# Substitutions in an antibody Fv modelled against a helix-turn-helix protein

The target was the helix-turn-helix type 11 domain-containing protein from Bacteroidales.

Target sequence: MKRIDLKKVLRMDFMIQHRCTGTPVEFAKKLELSRSVLFEYLAYLRYDLGIDILYDKYQCTYHYDGTNLYTALGLTPESNN

Starting Fv, numbered sequentially along each of VH and VL: VH: QVQLVQSGAEVKKPGSSVKVSCKASGGTFDDYSISWVRQAPGQGLEYLGWIYPVRGSTKYNEKFKGRVTITADKSTSTAYMELSSLRSEDTAVYYCARKDIPEYSTHAVLYWGQGTMVTVSS VL: DVVMTQSPLSLPVTLGQPASISCRSSQSLADYSGISYLYWFQQRPGQSPRRLIYKVSNRESGVPDRFSGSGSGTDFTLKISRVEAEDVGVYYCMQDYYRPPTFGQGTKLEIK

This is the structural model for those sequences.
């Protein structure tokens, strides 16, 4: 499956950056995805874009370990404004 | 533990190409990347690029303008870096570095190869 | 590319004395949570680099507690509380927030 919804990817990036994804089930639900499609999106970020994504089981959230979607693409992260 | 063994030193003429190998032994994770970094004599470290062998995706430092090609062979657990159109300033030690990315870890684990000296001289 | 500037570039130190290395980035390395993606590497003479510190202040497994890191945003410091003979080598800061990853020029630590 090669079709990726960019709006959902941007929401994923925001939630991962802010460490507010929840468990895999909760994250999929928030994005209106199945768990399997969520894992396809995570695999895209990890393996196609090379972004390190880890899961903290105590805080129940995915998080980055370095670059995020914006910085991986050479973009400036969102302003605090 | 993962061990990375690189191919031996090479002496090359300007304009030729070099292909350095990096073979991993140990480790069972499919979720890893291989990066290539070089160090010219008496100078600092410089990234060339990386590959994720699971999908074969690559990213290169634009400084090299398509002179670098990074590939991987999953069946032999070996990554390769080929640098073409060699110049004297490409003389350096070339390192591979493996980053294991276990999903349930606080950080990625990093392993280094022993380095491969590539000398470019006429 | 993000420029990483280290100071000093050469650091002669007497055994048992402290050492301090400064690193400055041309852009903030902090994410929304305030975590900065700044790393310290050590390269002993004739060896490959190894990571000492990840994300500013976290020691890698097997790194002695005499090594500590601090800082945030654009200004970072690596400290060695009591330098030992095995600490001789070149120390690099590195950022892995923006692509490509970039290193400082290195600081050569020597025993005088």

All structures and outcomes below were predicted rather than measured, and real binding may differ.

## Mutant 1

VH S57E + VH K99H + VL Y39H scored far below the starting Fv, which remained the template. In the template, VH K99 formed a salt bridge with target D52, VH S57 hydrogen-bonded to the target Y47 backbone and lay against D48, and VL Y39 grazed target D65. The mutant could not be placed reliably. Histidine, being mostly neutral, probably gave up the salt bridge, while glutamate may have been repelled by target D48.

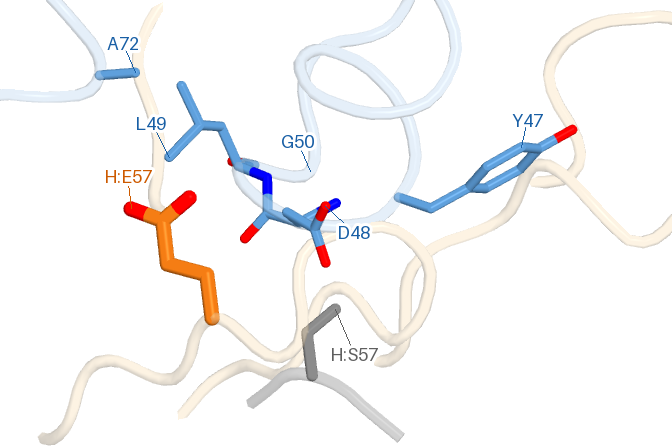
VH S57E overlaid on the template pose, with the old side chain gray, the new one orange and target residues, including Y47 and D48, blue. In every panel, a dashed line is a polar contact in that particular model; the discussion ignores those that don't recur across predictions.

## Mutant 2

VL Y32R + VL D96S + VL R99K was predicted to bind worse than the template. VL R32 rested against target E78, giving up the tyrosine's packing with Q17 and H18. VL K99 kept the arginine's hydrogen bond to the target G50 backbone but not that to L49, and contacted T67 instead of A72. VL S96 preserved the backbone bond with target T67. Gains elsewhere, including a hydrogen bond from VL Y39 to target D65, apparently did not offset the losses.

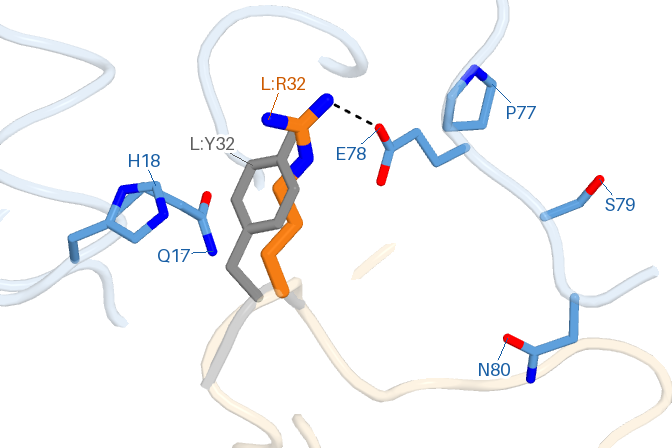
VL Y32R with target Q17, H18 and E78.

## Mutant 3

VH Y52E + VH E103M + VL Y98Q was computed to be unfavorable. VH E52 still met target Y47 but lacked the tyrosine's contact with G50 and hydrogen bond to D52, an acid likely to repel glutamate. VH M103 only brushed target Y55, losing the backbone bond there and the salt bridge to R46. VL Q98 kept contact with target T71 but not P77. Any of these losses could have contributed.

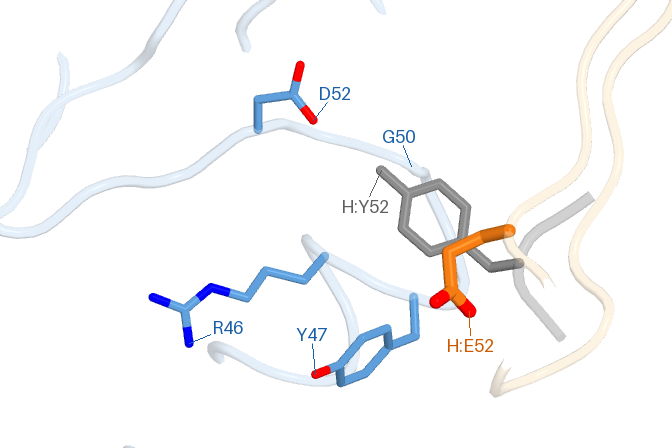
VH Y52E with target Y47, G50 and D52.

## Mutant 4

VH K99R + VL Y37S + VL Y97N was expected to hurt severely, and no dependable binding mode emerged. In the template, VL Y37 covered target D65 and G66, while VL Y97 lay against target T71 and P77 and hydrogen-bonded to N68. Small polar side chains probably could not replace these rings. Arginine preserved the charge of VH K99, though perhaps not its fit to target D52.

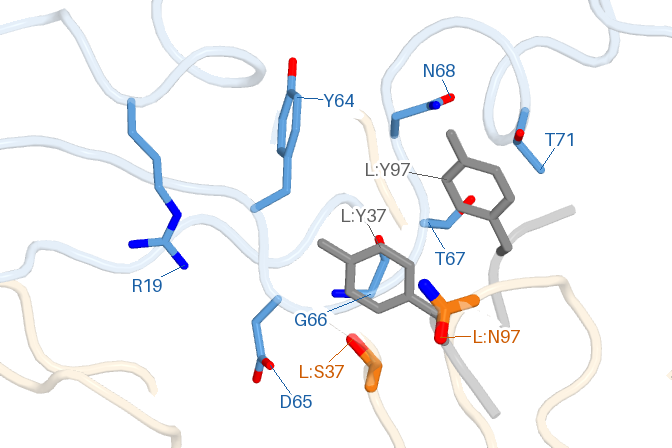
VL Y97N + VL Y37S with target D65, G66, N68 and T71.

## Mutant 5

VH S105L + VL S33D + VL D96Y scored below the template. VH L105, like the serine, only skimmed target L54 and H63. VL D33 hydrogen-bonded to target H18, whereas the serine had bonded to R19. VL Y96 retained the backbone bond with target T67 and added packing against it. These contacts did not readily explain the decline.

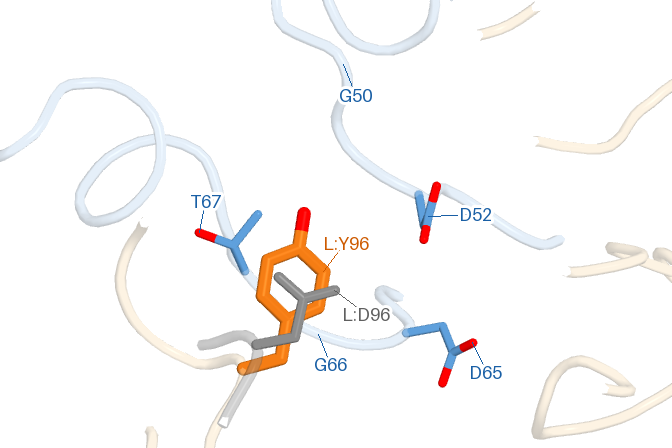
VL D96Y with target D65, G66 and T67.

## Mutant 6

VL Y32T + VL Y37L + VL R99S was predicted to bind far worse. Its position on the target was uncertain, leaving only the former contacts as a guide. The substitutions removed the VL Y32 ring from target Q17 and H18, the VL Y37 ring from target D65 and G66, and the arginine that bonded to the backbone of target L49 and G50. Shortening all these side chains together may have left too little complementary surface.

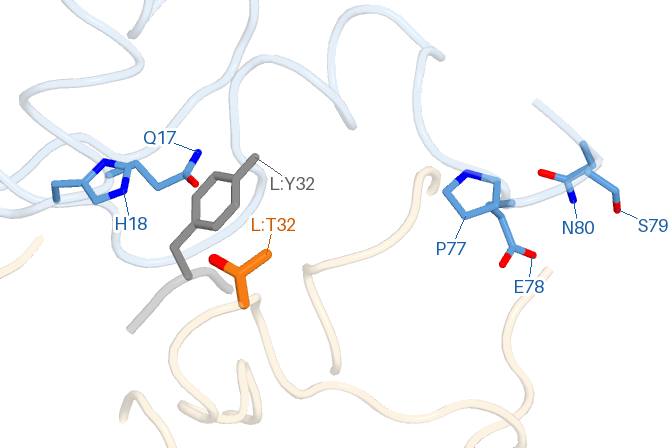
VL Y32T with target Q17, H18 and E78.

## Mutant 7

VH V54R + VH P102T scored about level with the template and was not carried forward. VH R54 kept the valine's packing against target Y47 and added a hydrogen bond to it, but VH D31 lost its contact with that ring. VH T102 made no persistent contact, where proline had only grazed target L54. Additional hydrogen bonds, including one from VL Y37 to target R19, brought no evident net benefit.

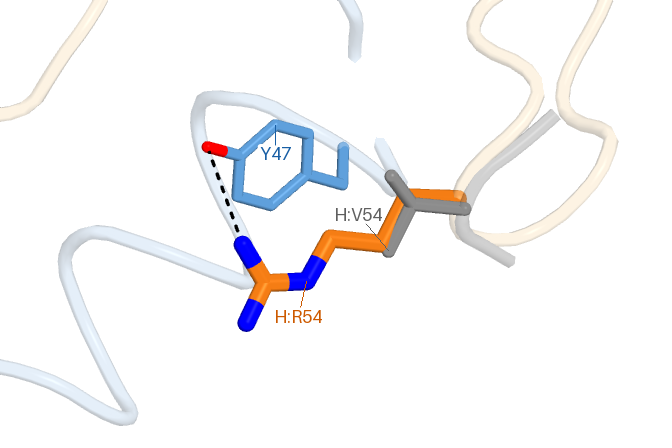
VH V54R with target Y47.

## Mutant 8

VH D31L + VH P102L + VL Y37F was computed to be roughly neutral, leaving the template unchanged. VL F37 covered target D65 and G66 as tyrosine had, suggesting that the ring mattered more than its hydroxyl. VH L31 reached target R46 as well as Y47, although VH Y52 lost its packing against target Y47. VH L102 remained marginal to target L54.

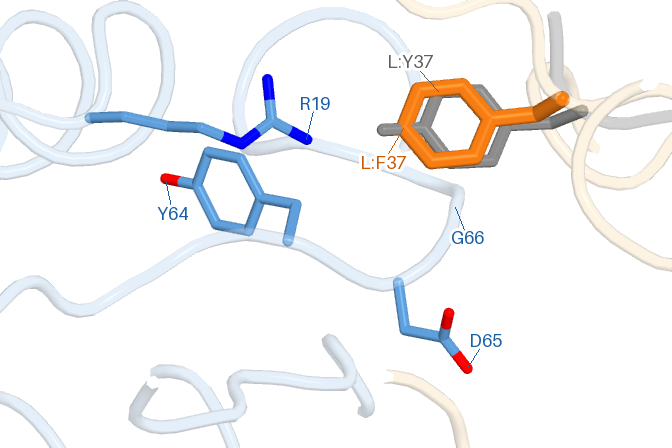
VL Y37F with target R19, D65 and G66.

## Mutant 9

VH K99G + VL D31N + VL Y39W scored far below the template and gave no trustworthy model of the complex. VL D31 and VL Y39 had made only slight contact with target R19 and D65, respectively. Removing the VH K99 salt bridge to target D52 was therefore a plausible cause, although glycine's flexibility or tryptophan's bulk could also have disturbed the loops.

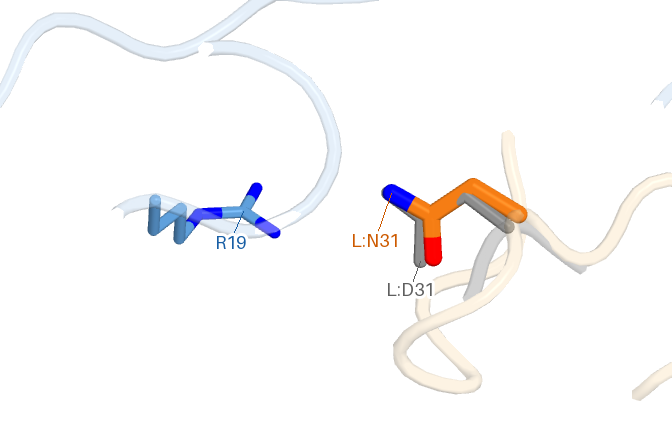
VL D31N overlaid on the template pose beside target R19.

## Mutant 10

VH V54R + VH S57T + VL D96S was predicted to bind better and became the template. Local contacts changed little: VH R54 lay against target Y47, VH T57 kept the hydrogen bond to that residue's backbone while losing contact with target D48, and VL S96 kept its backbone bond with target T67.

Elsewhere, VH K99 gained packing against target D52, along with a salt bridge to D65 and a hydrogen bond to its backbone. Removing the VL D96 charge may have freed the lysine to engage this acidic patch. However, VL D96S and VH V54R had each appeared in mutants that did not improve, and no single substitution could be credited.

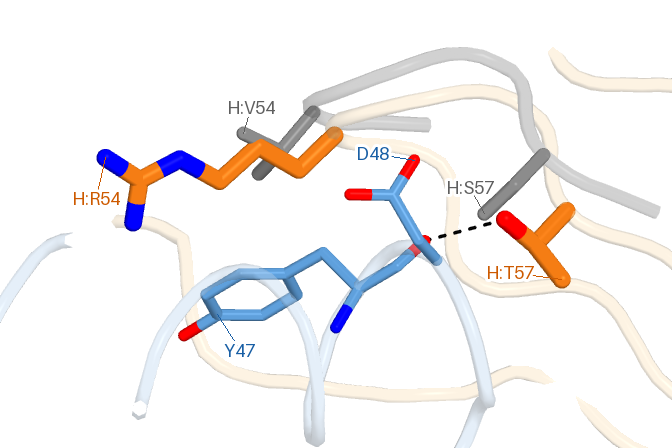
VH S57T + VH V54R with target Y47 and D48.

## Mutant 11

VH P102T + VL R99I + VL P101R was computed to be favorable and was carried forward as the template. VL R101 formed a salt bridge with target D52, where proline had made no lasting contact. VL I99 gave up the arginine's bonds to the backbone of target L49 and G50 but still packed against T67 and A72, whose methyl groups suit an aliphatic side chain. VH K59 gained a bond to the target L49 backbone, and VH T102 had no stable contact. Relocating a positive charge toward target D52 plausibly helped, though it was not tested alone.

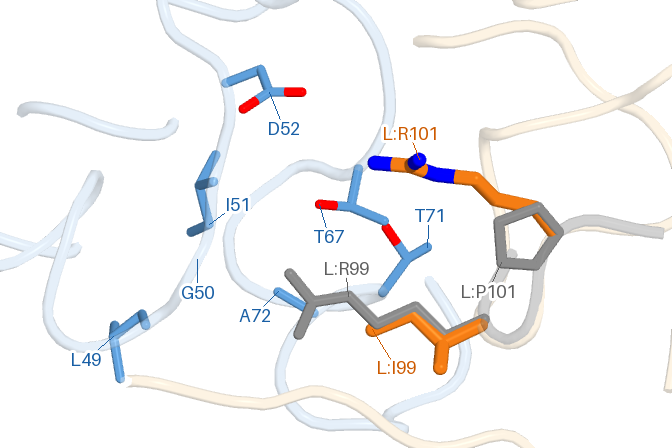
VL R99I + VL P101R with target D52, T67 and A72.

## Mutant 12

VH K99E + VH T106V was expected to hurt greatly, and the mutant had no well-defined position on the target. Glutamate reversed the charge of a lysine that had bridged target D52 and D65, probably turning attraction into repulsion. VH T106 had hydrogen-bonded to the target Y55 backbone and contacted D56. Valine has a similar shape but no hydroxyl, which may have added to the cost.

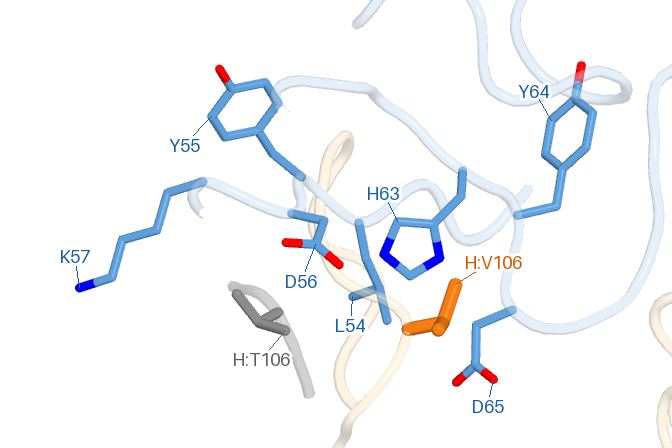
VH T106V overlaid on the template pose with target L54, Y55 and D56.

## Mutant 13

VL Y32K + VL Y37W + VL Y97K scored far below the template. VL W37 retained the packing against target Y64, D65 and G66, but VL K32 barely reached target Q17 and left H18. VL K97 lost the tyrosine's interactions with target N68 and T71, only brushing N80 and N81. The Fv also shifted, and VH Y52, VH K59 and VH K99 lost hydrogen bonds to the target backbone. Either the lost tyrosine contacts or the larger tryptophan could have driven this movement.

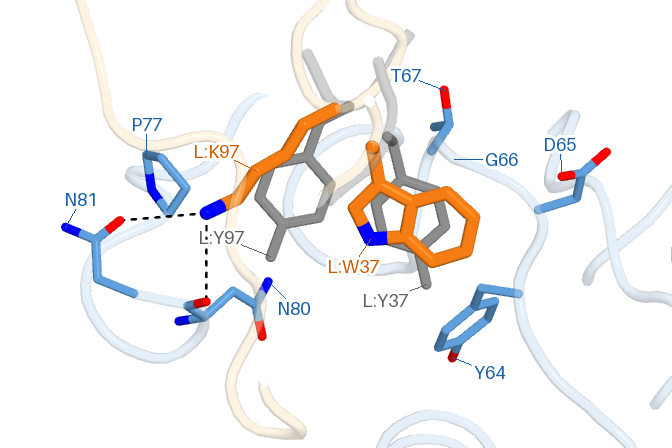
VL Y37W + VL Y97K with target Y64, D65, G66, N80 and N81.

## Mutant 14

VH T57R + VL Y37K + VL Y97T was computed to be strongly unfavorable, and its contacts could not be assigned reliably. VH T57 had bonded to the target Y47 backbone, where arginine may have been too long. VL Y37 had covered target Y64 to G66, and VL Y97 had engaged target N68 and T71. Losing both rings was probably costly, even with a lysine available near acidic target D65.

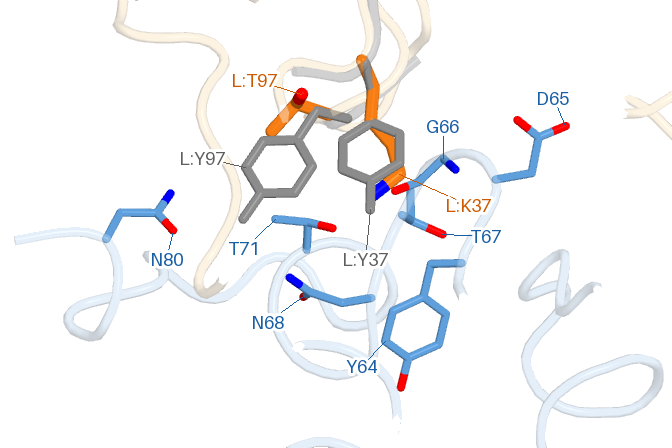
VL Y37K + VL Y97T overlaid on the template pose with target D65, G66, N68 and T71.

## Mutant 15

VL L29V + VL Y32A scored above the template and replaced it. VL Y32 had packed against target Q17 and H18, whereas VL A32 hydrogen-bonded to target Q17 through its own backbone. Neighboring VL D31 and VL S33 took over the packing against target Q17 and H18, respectively, suggesting that alanine let the loop settle closer. Neither side chain at VL position 29 made steady contact, though an indirect effect remained possible. The gain came despite loss of the salt bridge between VL K55 and target D65.

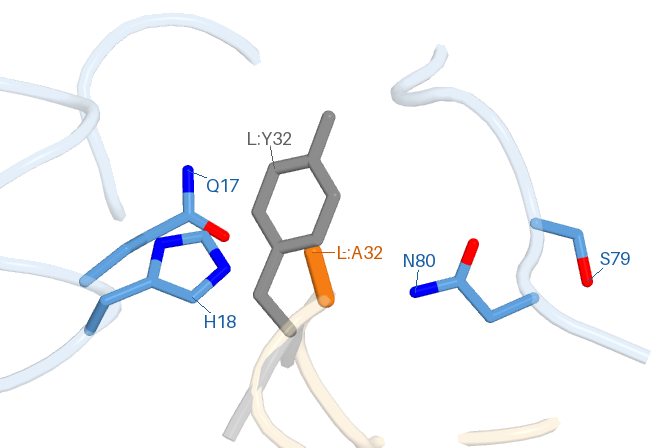
VL Y32A with target Q17 and H18.

## Final design and predicted preferences

Mutant 15 was the best design overall, scoring far above the starting Fv with a confidently modelled interface. It carried VH V54R + S57T + P102T and VL L29V + Y32A + D96S + R99I + P101R.

Final Fv: VH: QVQLVQSGAEVKKPGSSVKVSCKASGGTFDDYSISWVRQAPGQGLEYLGWIYPRRGTTKYNEKFKGRVTITADKSTSTAYMELSSLRSEDTAVYYCARKDITEYSTHAVLYWGQGTMVTVSS VL: DVVMTQSPLSLPVTLGQPASISCRSSQSVADASGISYLYWFQQRPGQSPRRLIYKVSNRESGVPDRFSGSGSGTDFTLKISRVEAEDVGVYYCMQSYYIPRTFGQGTKLEIK

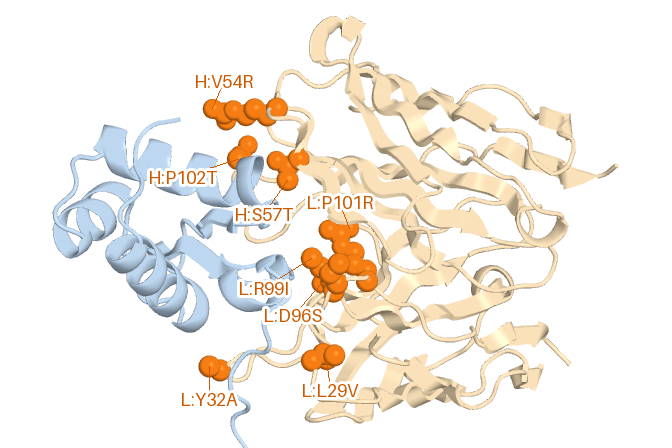
The final complex, with the target pale blue, the binder pale orange and side chains that differ from the start as orange spheres.

Because substitutions were always combined, the preferences of individual positions were inferred. The predictions favored positive charge facing the target's acids: VH K99 at D52 and D65, VL R101 at D52, and VH R55 at D48. They favored aromatic packing from tyrosine or phenylalanine at VL 37 over target D65 and G66, from VL Y97 and VL Y98 at target T71 and P77, and from VH Y52 at target Y47 and G50. Small residues suited sites that relied on backbone hydrogen bonds, namely VH T57, VL S96 and VL A32, while aliphatic VL I99 suited target T67 and A72 when accompanied by VL R101.

The predictions argued against replacing VH K99 or VL Y97, putting a non-aromatic residue at VL 37, or adding acidic side chains near target D48, D52 and D65.